# Designing a nanobody against the exposed strand of a clostridial oxidoreductase

The surface this nanobody covers is a strand near the C-terminal end of the target, together with helical residues beside it. The target is annotated as an LLM class flavin-dependent oxidoreductase from Clostridia, and the chain shown may be only one domain of it.

Target sequence: MTIKDEIKAKIISKGWTIKDVAAELEKRYNSSYSPENLSNKLRRGTIKYQEVKDIADIIGYKIEWIKKQ

Starting nanobody sequence: QVQLQESGGGLVAAGGSLRLSCAASGNSISDDLLGWYRQAPGKERELVASIAPYGFTDYADSVKGRFTISRDNAKNTVYLAMASLKPEDTAVYYCAALENPVLVLVPEPTSNFDYWGQGTQVTVSS

Folding the sequences together gives this model.
């Protein structure tokens, strides 16, 4: 939940568009992945953990577990 | 604090299987992120598998489909089932635990585990 909100914010702050992220996902999955599909998943919070991990990698981040302060 | 002790290592032929166990004492690990790392001679220690308190698992690409991490909170123990072993899986395997884990985005991942075991040797002969 929190990670899903964070990834959406990081896409924007790193200067990526949903269109460009979706294009990179298409390359990784070797299958169609529309910007509309991605946008809906981000808005609804239905994006899968593996998808979040892949998006993070595209925009220059990794998903990591850390100790909560 | 938590003390971790690995067991189940040994010599096994290529294609074989092993199951590593890591027993925790001191505190419960039920709310911890648990992981297995390995370090082969001349290489840096690498994450092999991890399991979150809520069930998500993650695996290194090199072991996906062959290794399975699991936990038994009642026994305060984490396991690594290793199948289809290859000579390149030869390494010292370390159990690790991270308290109060939260998932974040970071520019560069670091090893943040609080507790580490002493390691158990796995040797896969060709």
């Amino acid at each position: 939940m929190t990670i899903k909100d964070e990834i959406k914010a990081k896409i924007i702050s790193k200067g990526w568009t949903i269109k460009d992220v979706a294009a990179e996902l298409e390359k990784r999955y070797n299958s169609s992945y529309s910007p509309e599909n991605l946008s809906n998943k981000l808005r609804r919070g239905t994006i899968k953990y593996q998808e979040v991990k892949d998006i993070a990698d595209i925009i220059g981040y990794k998903i990591e577990w850390i100790k909560k302060q | 604090q938590v003390q971790l002790q690995e067991s189940g290592g040994g010599l096994v032929a290529a294609g074989g299987s092993l199951r590593l166990s890591c027993a925790a004492s001191g505190n419960s690990i039920s709310d911890d992120l648990l992981g297995w790392y390995r370090q082969a001679p001349g290489k840096e220690r690498e994450l092999v598998a991890s399991i979150a308190p809520y069930g998500f698992t993650d695996y290194a690409d090199s072991v996906k489909g062959r290794f399975t991490i699991s936990r038994d909170n009642a026994k305060n123990t984490v396991y690594l089932a290793m199948a289809s072993l290859k000579p390149e899986d030869t390494a010292v395997y370390y159990c690790a635990a991270l308290e109060n884990p939260v998932l974040v985005l970071v520019p560069e991942p670091t090893s943040n585990f609080d507790y580490w075991g002493q390691g158990t040797q796995v040797t896969v002969s060709s």

Residues are numbered sequentially along each chain as shown, not by an antibody scheme. Every structure and every outcome described here is computed; none has been measured in the laboratory.

The target strand runs from K62 to K67 and mixes greasy and charged side chains: I63, W65 and I66 alongside K62, E64 and K67. Helical residues I3, E6, I7, K10, Y49 and K53 flank it. In the starting model, the binder's CDR3 lies along this strand. V102, V104 and V106 form backbone hydrogen bonds with I66, E64 and K62, while L103 and L105 reach the hydrophobic residues nearby. L33 in CDR1 and A52 in CDR2 sit against W65, and D58 in CDR2 forms a salt bridge with K53.

Each trial changes the running best, which at first is the starting design.

## Trial 1: L33N/P101K/D114Y

Versus the running best, L33N/P101K/D114Y is predicted to bind much worse. In the starting model, L33 and P101 both pack on target W65, and D114 pairs with target K67. The variant's pose is too uncertain to show what replaces those contacts. A plausible reason is that two nonpolar contacts and one negative charge are given up together, but the trial cannot separate them. The starting design remains the running best.

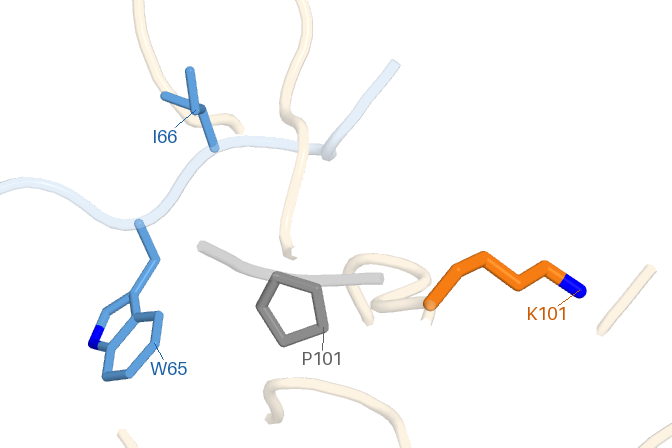
Close-up of P101K laid onto the earlier design's pose, with the old side chain in gray, the new one in orange and target residues W65 and I66 in blue. Only one of the repeated predictions is pictured each time, with dashes for its possible hydrogen bonds; the text counts only contacts that most of the models share.

## Trial 2: L103I

Relative to the running best, L103I is predicted to make the interaction with the target neither stronger nor weaker. L103, in the middle of CDR3, packs on target I3, Y49, I63, E64 and W65. I103 keeps all of these except E64. Nearby, V104 gains packing on E64 and L105 gains a backbone hydrogen bond to E6, while V106 loses packing on K62. Leucine and isoleucine are similar in size and greasiness, which probably explains the small effect. The substitution is not carried forward.

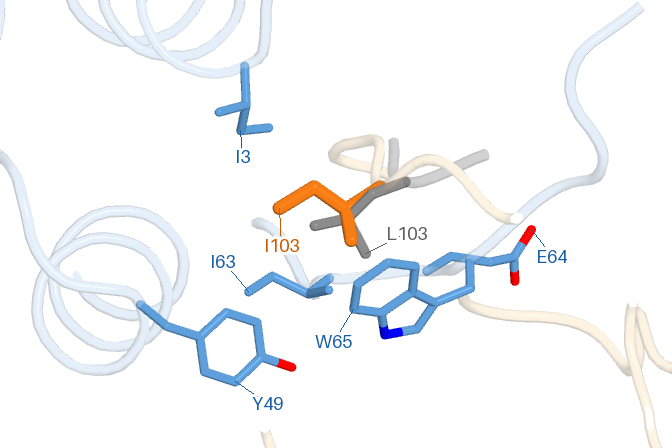
Close-up of L103I with target residues I3, Y49, I63, E64 and W65.

## Trial 3: N100E/L103Y/V104F

Assuming the binder acquires N100E/L103Y/V104F, the complex with the target is predicted to be much less stable. N100 shares a backbone hydrogen bond with target K68. V104 does the same with E64 and also packs on I66, while L103 covers the hydrophobic patch described above. The model does not settle on a reliable arrangement for the new residues. The two added aromatic rings may be too bulky for this closely packed stretch, though N100E could also contribute. The running best is unchanged.

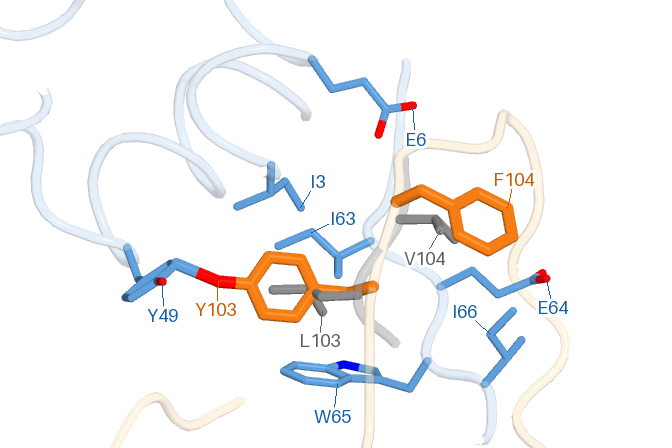
Close-up of L103Y and V104F with target residues including I3, Y49, E64, W65 and I66.

## Trial 4: L33T/V102L/V104Y

L33T/V102L/V104Y, once assessed, gives a binder predicted to underperform the running best by a wide margin. L33 packs on target W65. V102 and V104 pair through their backbones with I66 and E64, and their side chains also touch I66. No trustworthy contacts can be read for the variant. All three substitutions change side-chain size at the interface, and that may be the problem, but none can be singled out. The starting design stays in place.

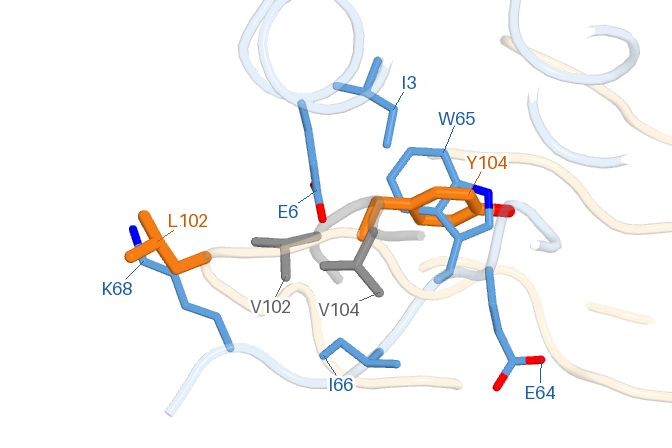
Close-up of V104Y and V102L laid onto the earlier design's pose, with target residues including E64, W65, I66 and K68.

## Trial 5: L98T/P101L/L105F

Versus the running best, L98T/P101L/L105F is predicted to bind much worse. L98 packs on target W65, I66 and K67, and P101 packs on W65. L105 reaches I3, E6, I7, K10 and Y61, linking the strand to the neighboring helix. The variant's placement is unreliable, so its new contacts are unknown. L98T replaces a greasy side chain with a smaller polar one, a likely cost, but the trial does not isolate it. Nothing is carried forward.

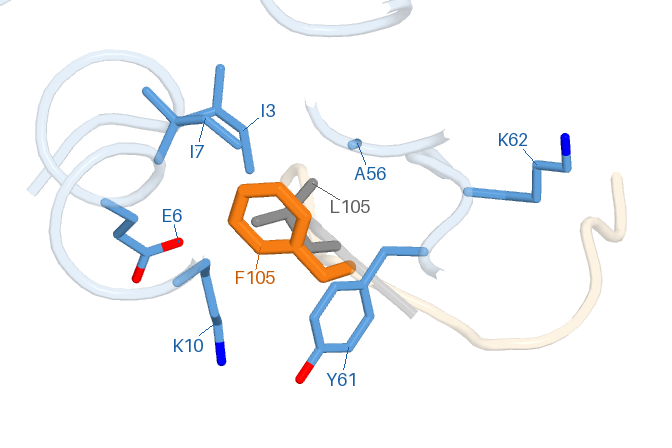
Close-up of L105F with target residues including I3, E6, I7, K10 and Y61.

## Trial 6: L33I/P101V/V102N

Relative to the running best, L33I/P101V/V102N is predicted to make the interaction with the target much weaker. L33 and P101 are the binder's contacts with W65 here, and V102 pairs with I66 while packing on I66 and K68. The model gives no dependable view of the replacements. V102N puts a polar side chain beside a greasy isoleucine, which may hurt; the other two substitutions stay nonpolar, but their effects remain unknown. The running best does not change.

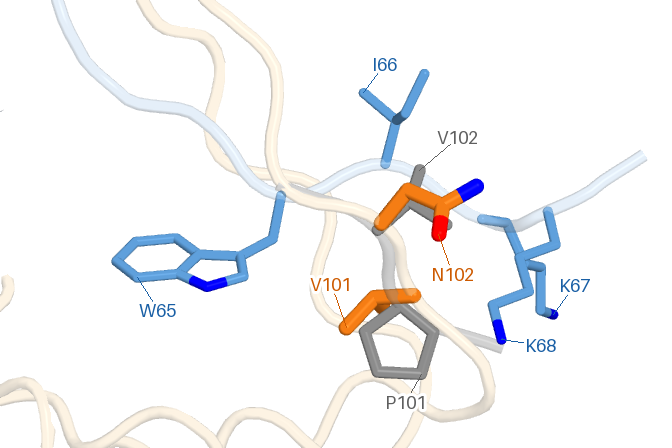
Close-up of V102N and P101V with target residues W65, I66, K67 and K68.

## Trial 7: V106E/T110A/N112M

Assuming the binder acquires V106E/T110A/N112M, the complex with the target is predicted to be much less stable. All three positions meet the K62–E64 part of the target strand. V106 pairs with K62 and packs on K62 and E64, T110 makes a backbone hydrogen bond to E64, and N112 hydrogen-bonds to E64. The variant cannot be placed with confidence. A new glutamate near target E64 may bring like charges together, though the other two changes could matter as well. The starting design remains the reference.

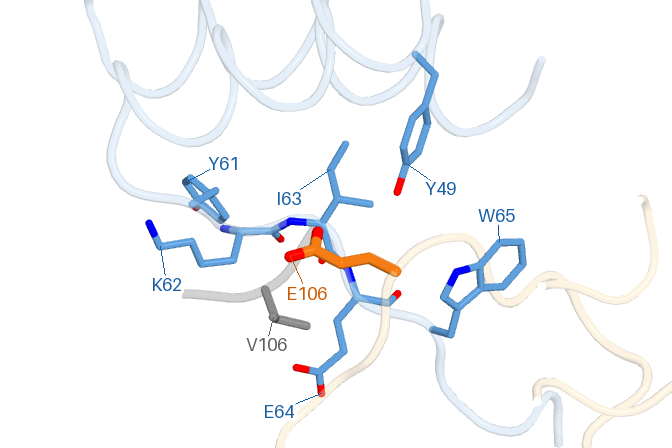
Close-up of V106E laid onto the earlier design's pose, with target residues including Y61, K62, I63 and E64.

## Trial 8: L33R/D58F/L105E

L33R/D58F/L105E, once assessed, gives a binder predicted to underperform the running best by a wide margin. L33 packs on W65, D58 forms a salt bridge with K53, and L105 packs among I3, E6, I7, K10 and Y61. The new pose is not reliable enough to interpret. Charge is added at two greasy contacts and removed from a salt bridge, so a loss is unsurprising, but its source cannot be assigned. The running best stays as it was.

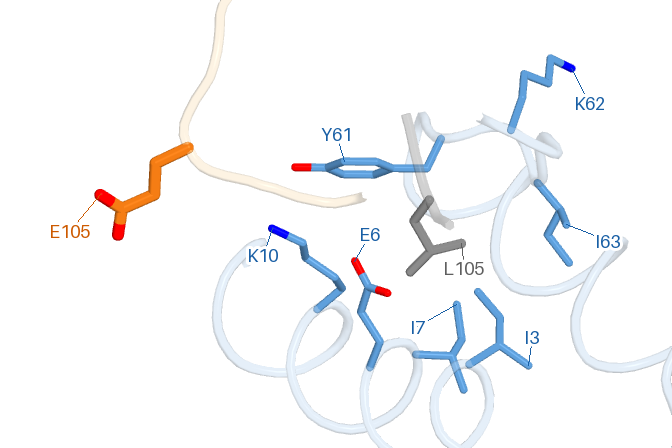
Close-up of L105E laid onto the earlier design's pose, with target residues including I3, E6, I7, K10 and Y61.

## Trial 9: S111Y

Versus the running best, S111Y is predicted to bind much better. S111, late in CDR3, has no steady contact with the target, whereas Y111 makes a backbone hydrogen bond to E64. In CDR2, F56 gains packing on W65, and D58 gains both a hydrogen bond to and packing on Y49. L103 loses E64 and V106 loses K62. The larger aromatic side chain may help settle the loop, but no contact by the ring itself is recorded, so the size of the gain is only partly explained. S111Y is carried forward.

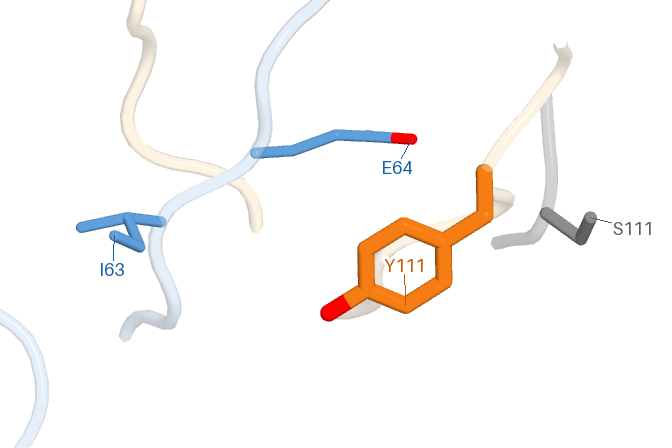
Close-up of S111Y with target residues I63 and E64.

## Trial 10: Y111E

Relative to the running best, Y111E is predicted to make the interaction with the target much weaker. The backbone hydrogen bond from position 111 to E64 disappears, and E111 has no steady target contact of its own. F56 loses W65, while V104 and P109 lose packing on E64. V106 regains K62 and E64, and N112 gains a hydrogen bond to E64, but these do not compensate. Repulsion between E111 and target E64 is a likely cause. The running best keeps Y111.

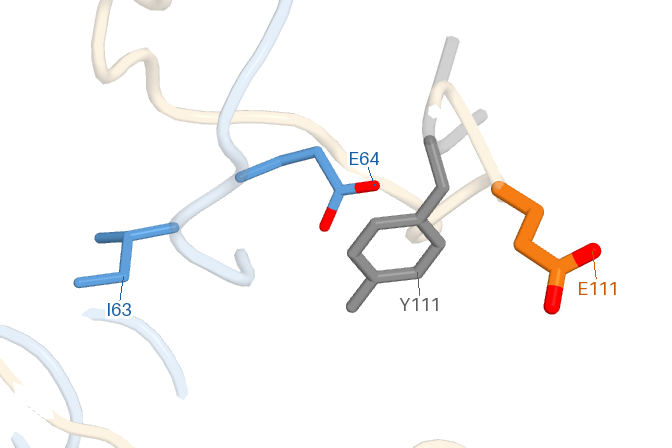
Close-up of Y111E with target residues I63 and E64.

## Trial 11: F56P/Y111D/N112L

Assuming the binder acquires F56P/Y111D/N112L, the complex with the target is predicted to be much less stable. F56 packs on Y49 and W65, but P56 keeps only Y49. Y111's backbone hydrogen bond to E64 gives way to a marginal contact from D111. N112 has only a slight contact with E64, while L112 packs on I66. The negative charge placed near E64 may again be unfavorable, though the other substitutions could share the blame. The running best is unchanged.

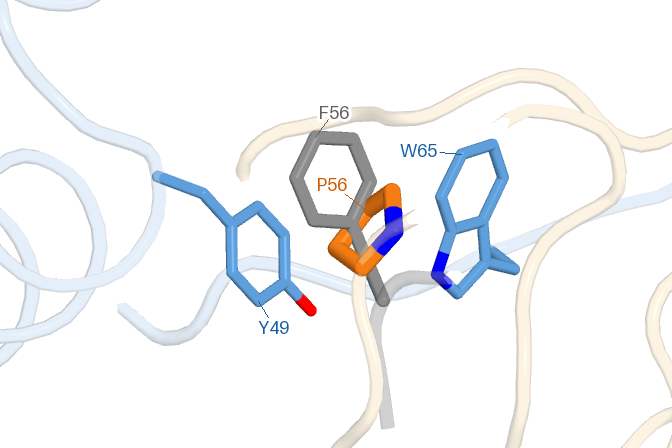
Close-up of F56P with target residues Y49 and W65.

## Trial 12: L98P/P101N/P109K

L98P/P101N/P109K, once assessed, gives a binder predicted to underperform the running best by a wide margin. L98 packs on W65, I66 and K67, P101 on W65, and P109 on K62 and E64. The variant's contacts cannot be read reliably. P109K brings a positive charge toward K62 but also toward the oppositely charged E64, so charge alone offers no clear explanation. The three effects remain tangled, and none of the substitutions is kept.

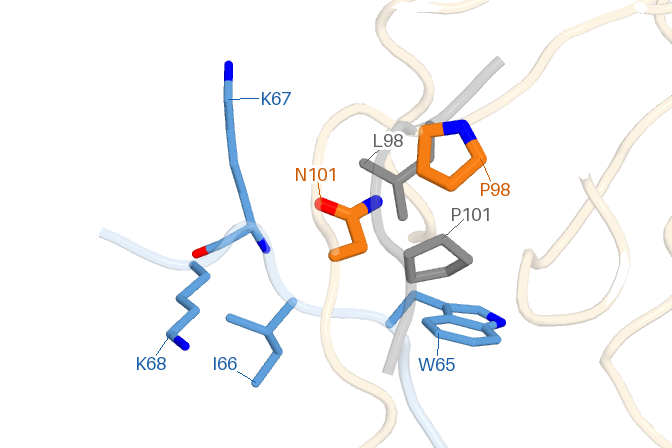
Close-up of P101N and L98P with target residues W65, I66, K67 and K68.

## Trial 13: F56I

Versus the running best, F56I is predicted to bind equally well. F56 packs on Y49 and W65; I56 keeps Y49 but loses W65. Elsewhere, L103 gains E64 and V106 gains K62 and E64, while V104 and P109 lose E64 and P107 loses Y61. Keeping a nonpolar side chain against Y49 may be enough here. The running best retains F56.

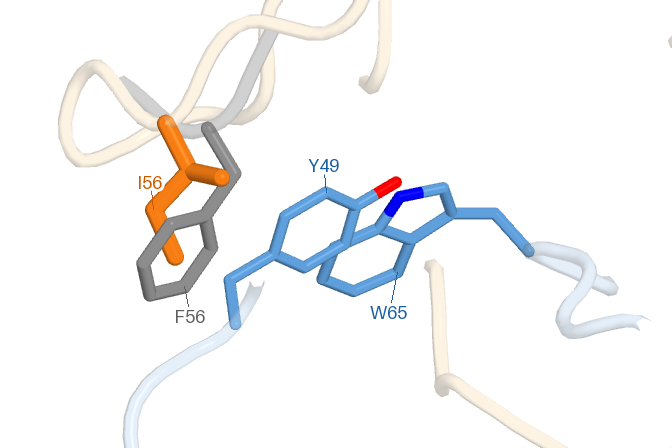
Close-up of F56I with target residues Y49 and W65.

## Trial 14: D58R

Relative to the running best, D58R is predicted to make the interaction with the target much weaker. D58 forms a salt bridge with K53, and it hydrogen-bonds to and packs on Y49. R58 has no reliably modelled position. Because this substitution is made alone, the loss belongs to it: arginine cannot form the salt bridge with K53 and probably repels that lysine. D58 stays.

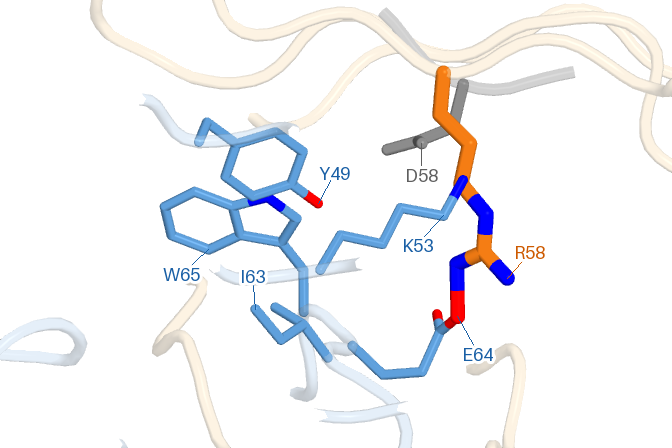
Close-up of D58R with target residues including Y49, K53 and W65.

## Trial 15: P109V

Assuming the binder acquires P109V, the complex with the target is predicted to be less stable. V109 packs on K62 and E64, just as P109 does. V104 loses E64 and P107 loses Y61, but the same shifts accompany F56I, which is predicted to be neutral. The contacts therefore do not explain the loss. Proline's more rigid backbone may matter, but that is only a possibility. P109 stays.

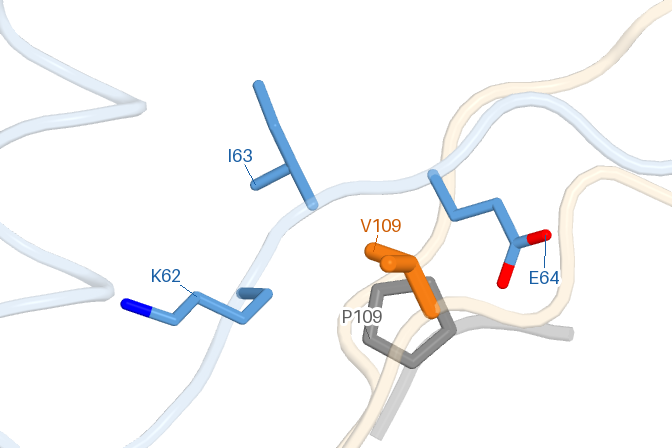
Close-up of P109V with target residues K62, I63 and E64.

## Trial 16: D58Q

D58Q, once assessed, gives a binder predicted to underperform the running best by a wide margin. Q58 keeps the hydrogen bond to Y49 but loses both the packing there and the salt bridge with K53. F56 also loses W65, and V104 loses E64. Glutamine is polar but uncharged, so the missing negative charge opposite K53 is the likeliest reason. The running best still carries D58.

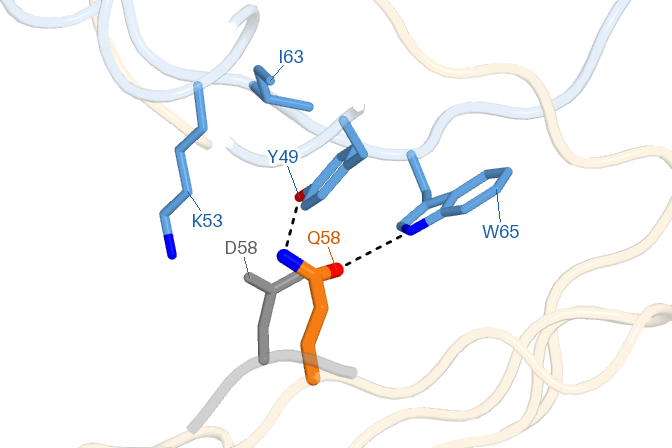
Close-up of D58Q with target residues Y49, K53, I63 and W65.

## Trial 17: A52V/E99R/Y111E

Versus the running best, A52V/E99R/Y111E is predicted to bind much worse. A52 packs on W65, E99 forms a salt bridge with K67, and Y111 makes its backbone hydrogen bond to E64. The variant lacks a dependable pose. Y111E is predicted to be harmful by itself, and E99R sets a positive charge near K67, so charge is a reasonable suspect. The contribution of A52V is unknown. The running best is retained.

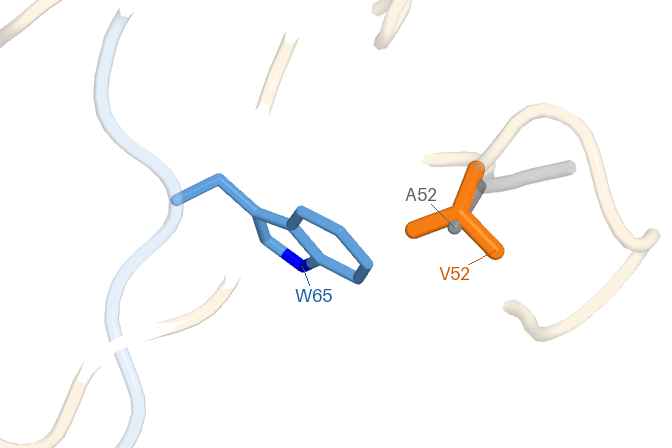
Close-up of A52V with target residue W65.

## Trial 18: F56H/L103P/P107E

Relative to the running best, F56H/L103P/P107E is predicted to make the interaction with the target stronger. H56 keeps packing on Y49 but loses W65. P103 keeps I3 and W65 while losing Y49 and I63. E107 still packs on Y61 and adds a salt bridge with K14. V106 gains E64, and D58 loses its packing on Y49. The new pairing of opposite charges may outweigh the lost packing, but the trial does not isolate it. All three substitutions are carried forward.

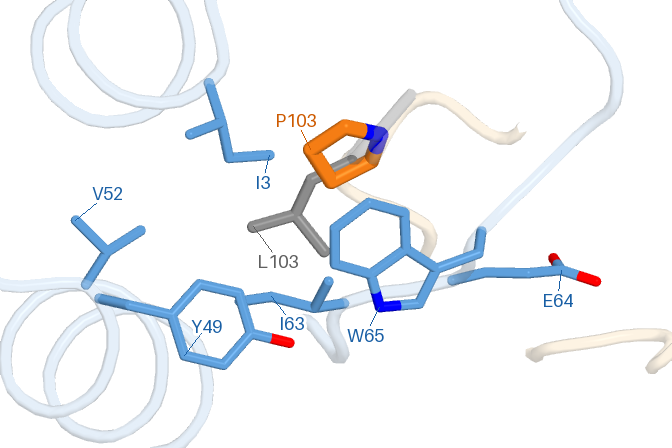
Close-up of L103P with target residues including I3, Y49, I63, E64 and W65.

## Trial 19: D32N/L33F/V102T

Assuming the binder acquires D32N/L33F/V102T, the complex with the target is predicted to be more stable. Residue 32 has no steady target contact before or after. F33 packs on W65 as L33 does, and T102 preserves the backbone pairing with I66 and the packing on I66 and K68. P53 in CDR2 gains packing on W65. A larger aromatic side chain against W65 may help, but the gain belongs to the set. All three substitutions join the running best.

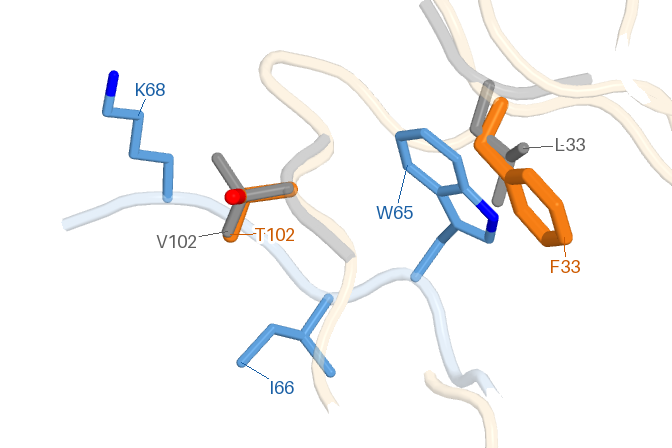
Close-up of V102T and L33F with target residues W65, I66 and K68.

## The final design

The overall best is the design from trial 19, predicted to bind much better than the start. It carries D32N, L33F, F56H, V102T, L103P, P107E and S111Y.

Final nanobody sequence: QVQLQESGGGLVAAGGSLRLSCAASGNSISDNFLGWYRQAPGKERELVASIAPYGHTDYADSVKGRFTISRDNAKNTVYLAMASLKPEDTAVYYCAALENPTPVLVEEPTYNFDYWGQGTQVTVSS

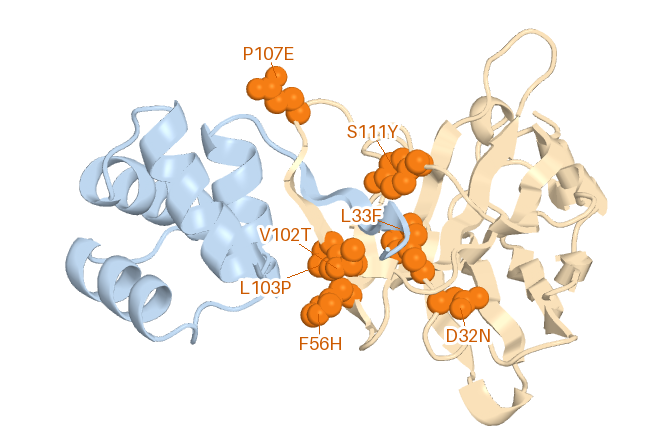
The whole final complex, with the target in pale blue, the binder in pale orange and the side chains that differ from the start shown as orange spheres.

## What this target wants from a binder

The predictions favor a CDR3 that lies along the target strand, with binder positions 102, 104 and 106 pairing through their backbones with I66, E64 and K62. Valine at 104 and 106 persists throughout, while 102 accepts threonine in a successful set. Larger or charged replacements along this stretch appear only in losing combinations, so caution is sensible but individual blame is not established.

Around W65, the predictions favor nonpolar contacts: phenylalanine at 33, alanine at 52 and proline at 101. Leucine at 105 suits the mostly greasy pocket around I3, I7 and Y61. Alternatives at 101 and 105 fail only alongside other changes. Positions 56 and 103 look more tolerant: isoleucine is neutral at each, and histidine at 56 and proline at 103 belong to an improved set.

The clearest charge lesson is at 58, where aspartate faces K53 and both arginine and glutamine alone are predicted to be much worse. Glutamate at 107, facing K14, is promising but not isolated. At 111, tyrosine is strongly favored over serine, and glutamate near E64 is best avoided. Proline at 109 is preferred to valine, for reasons the contacts leave open.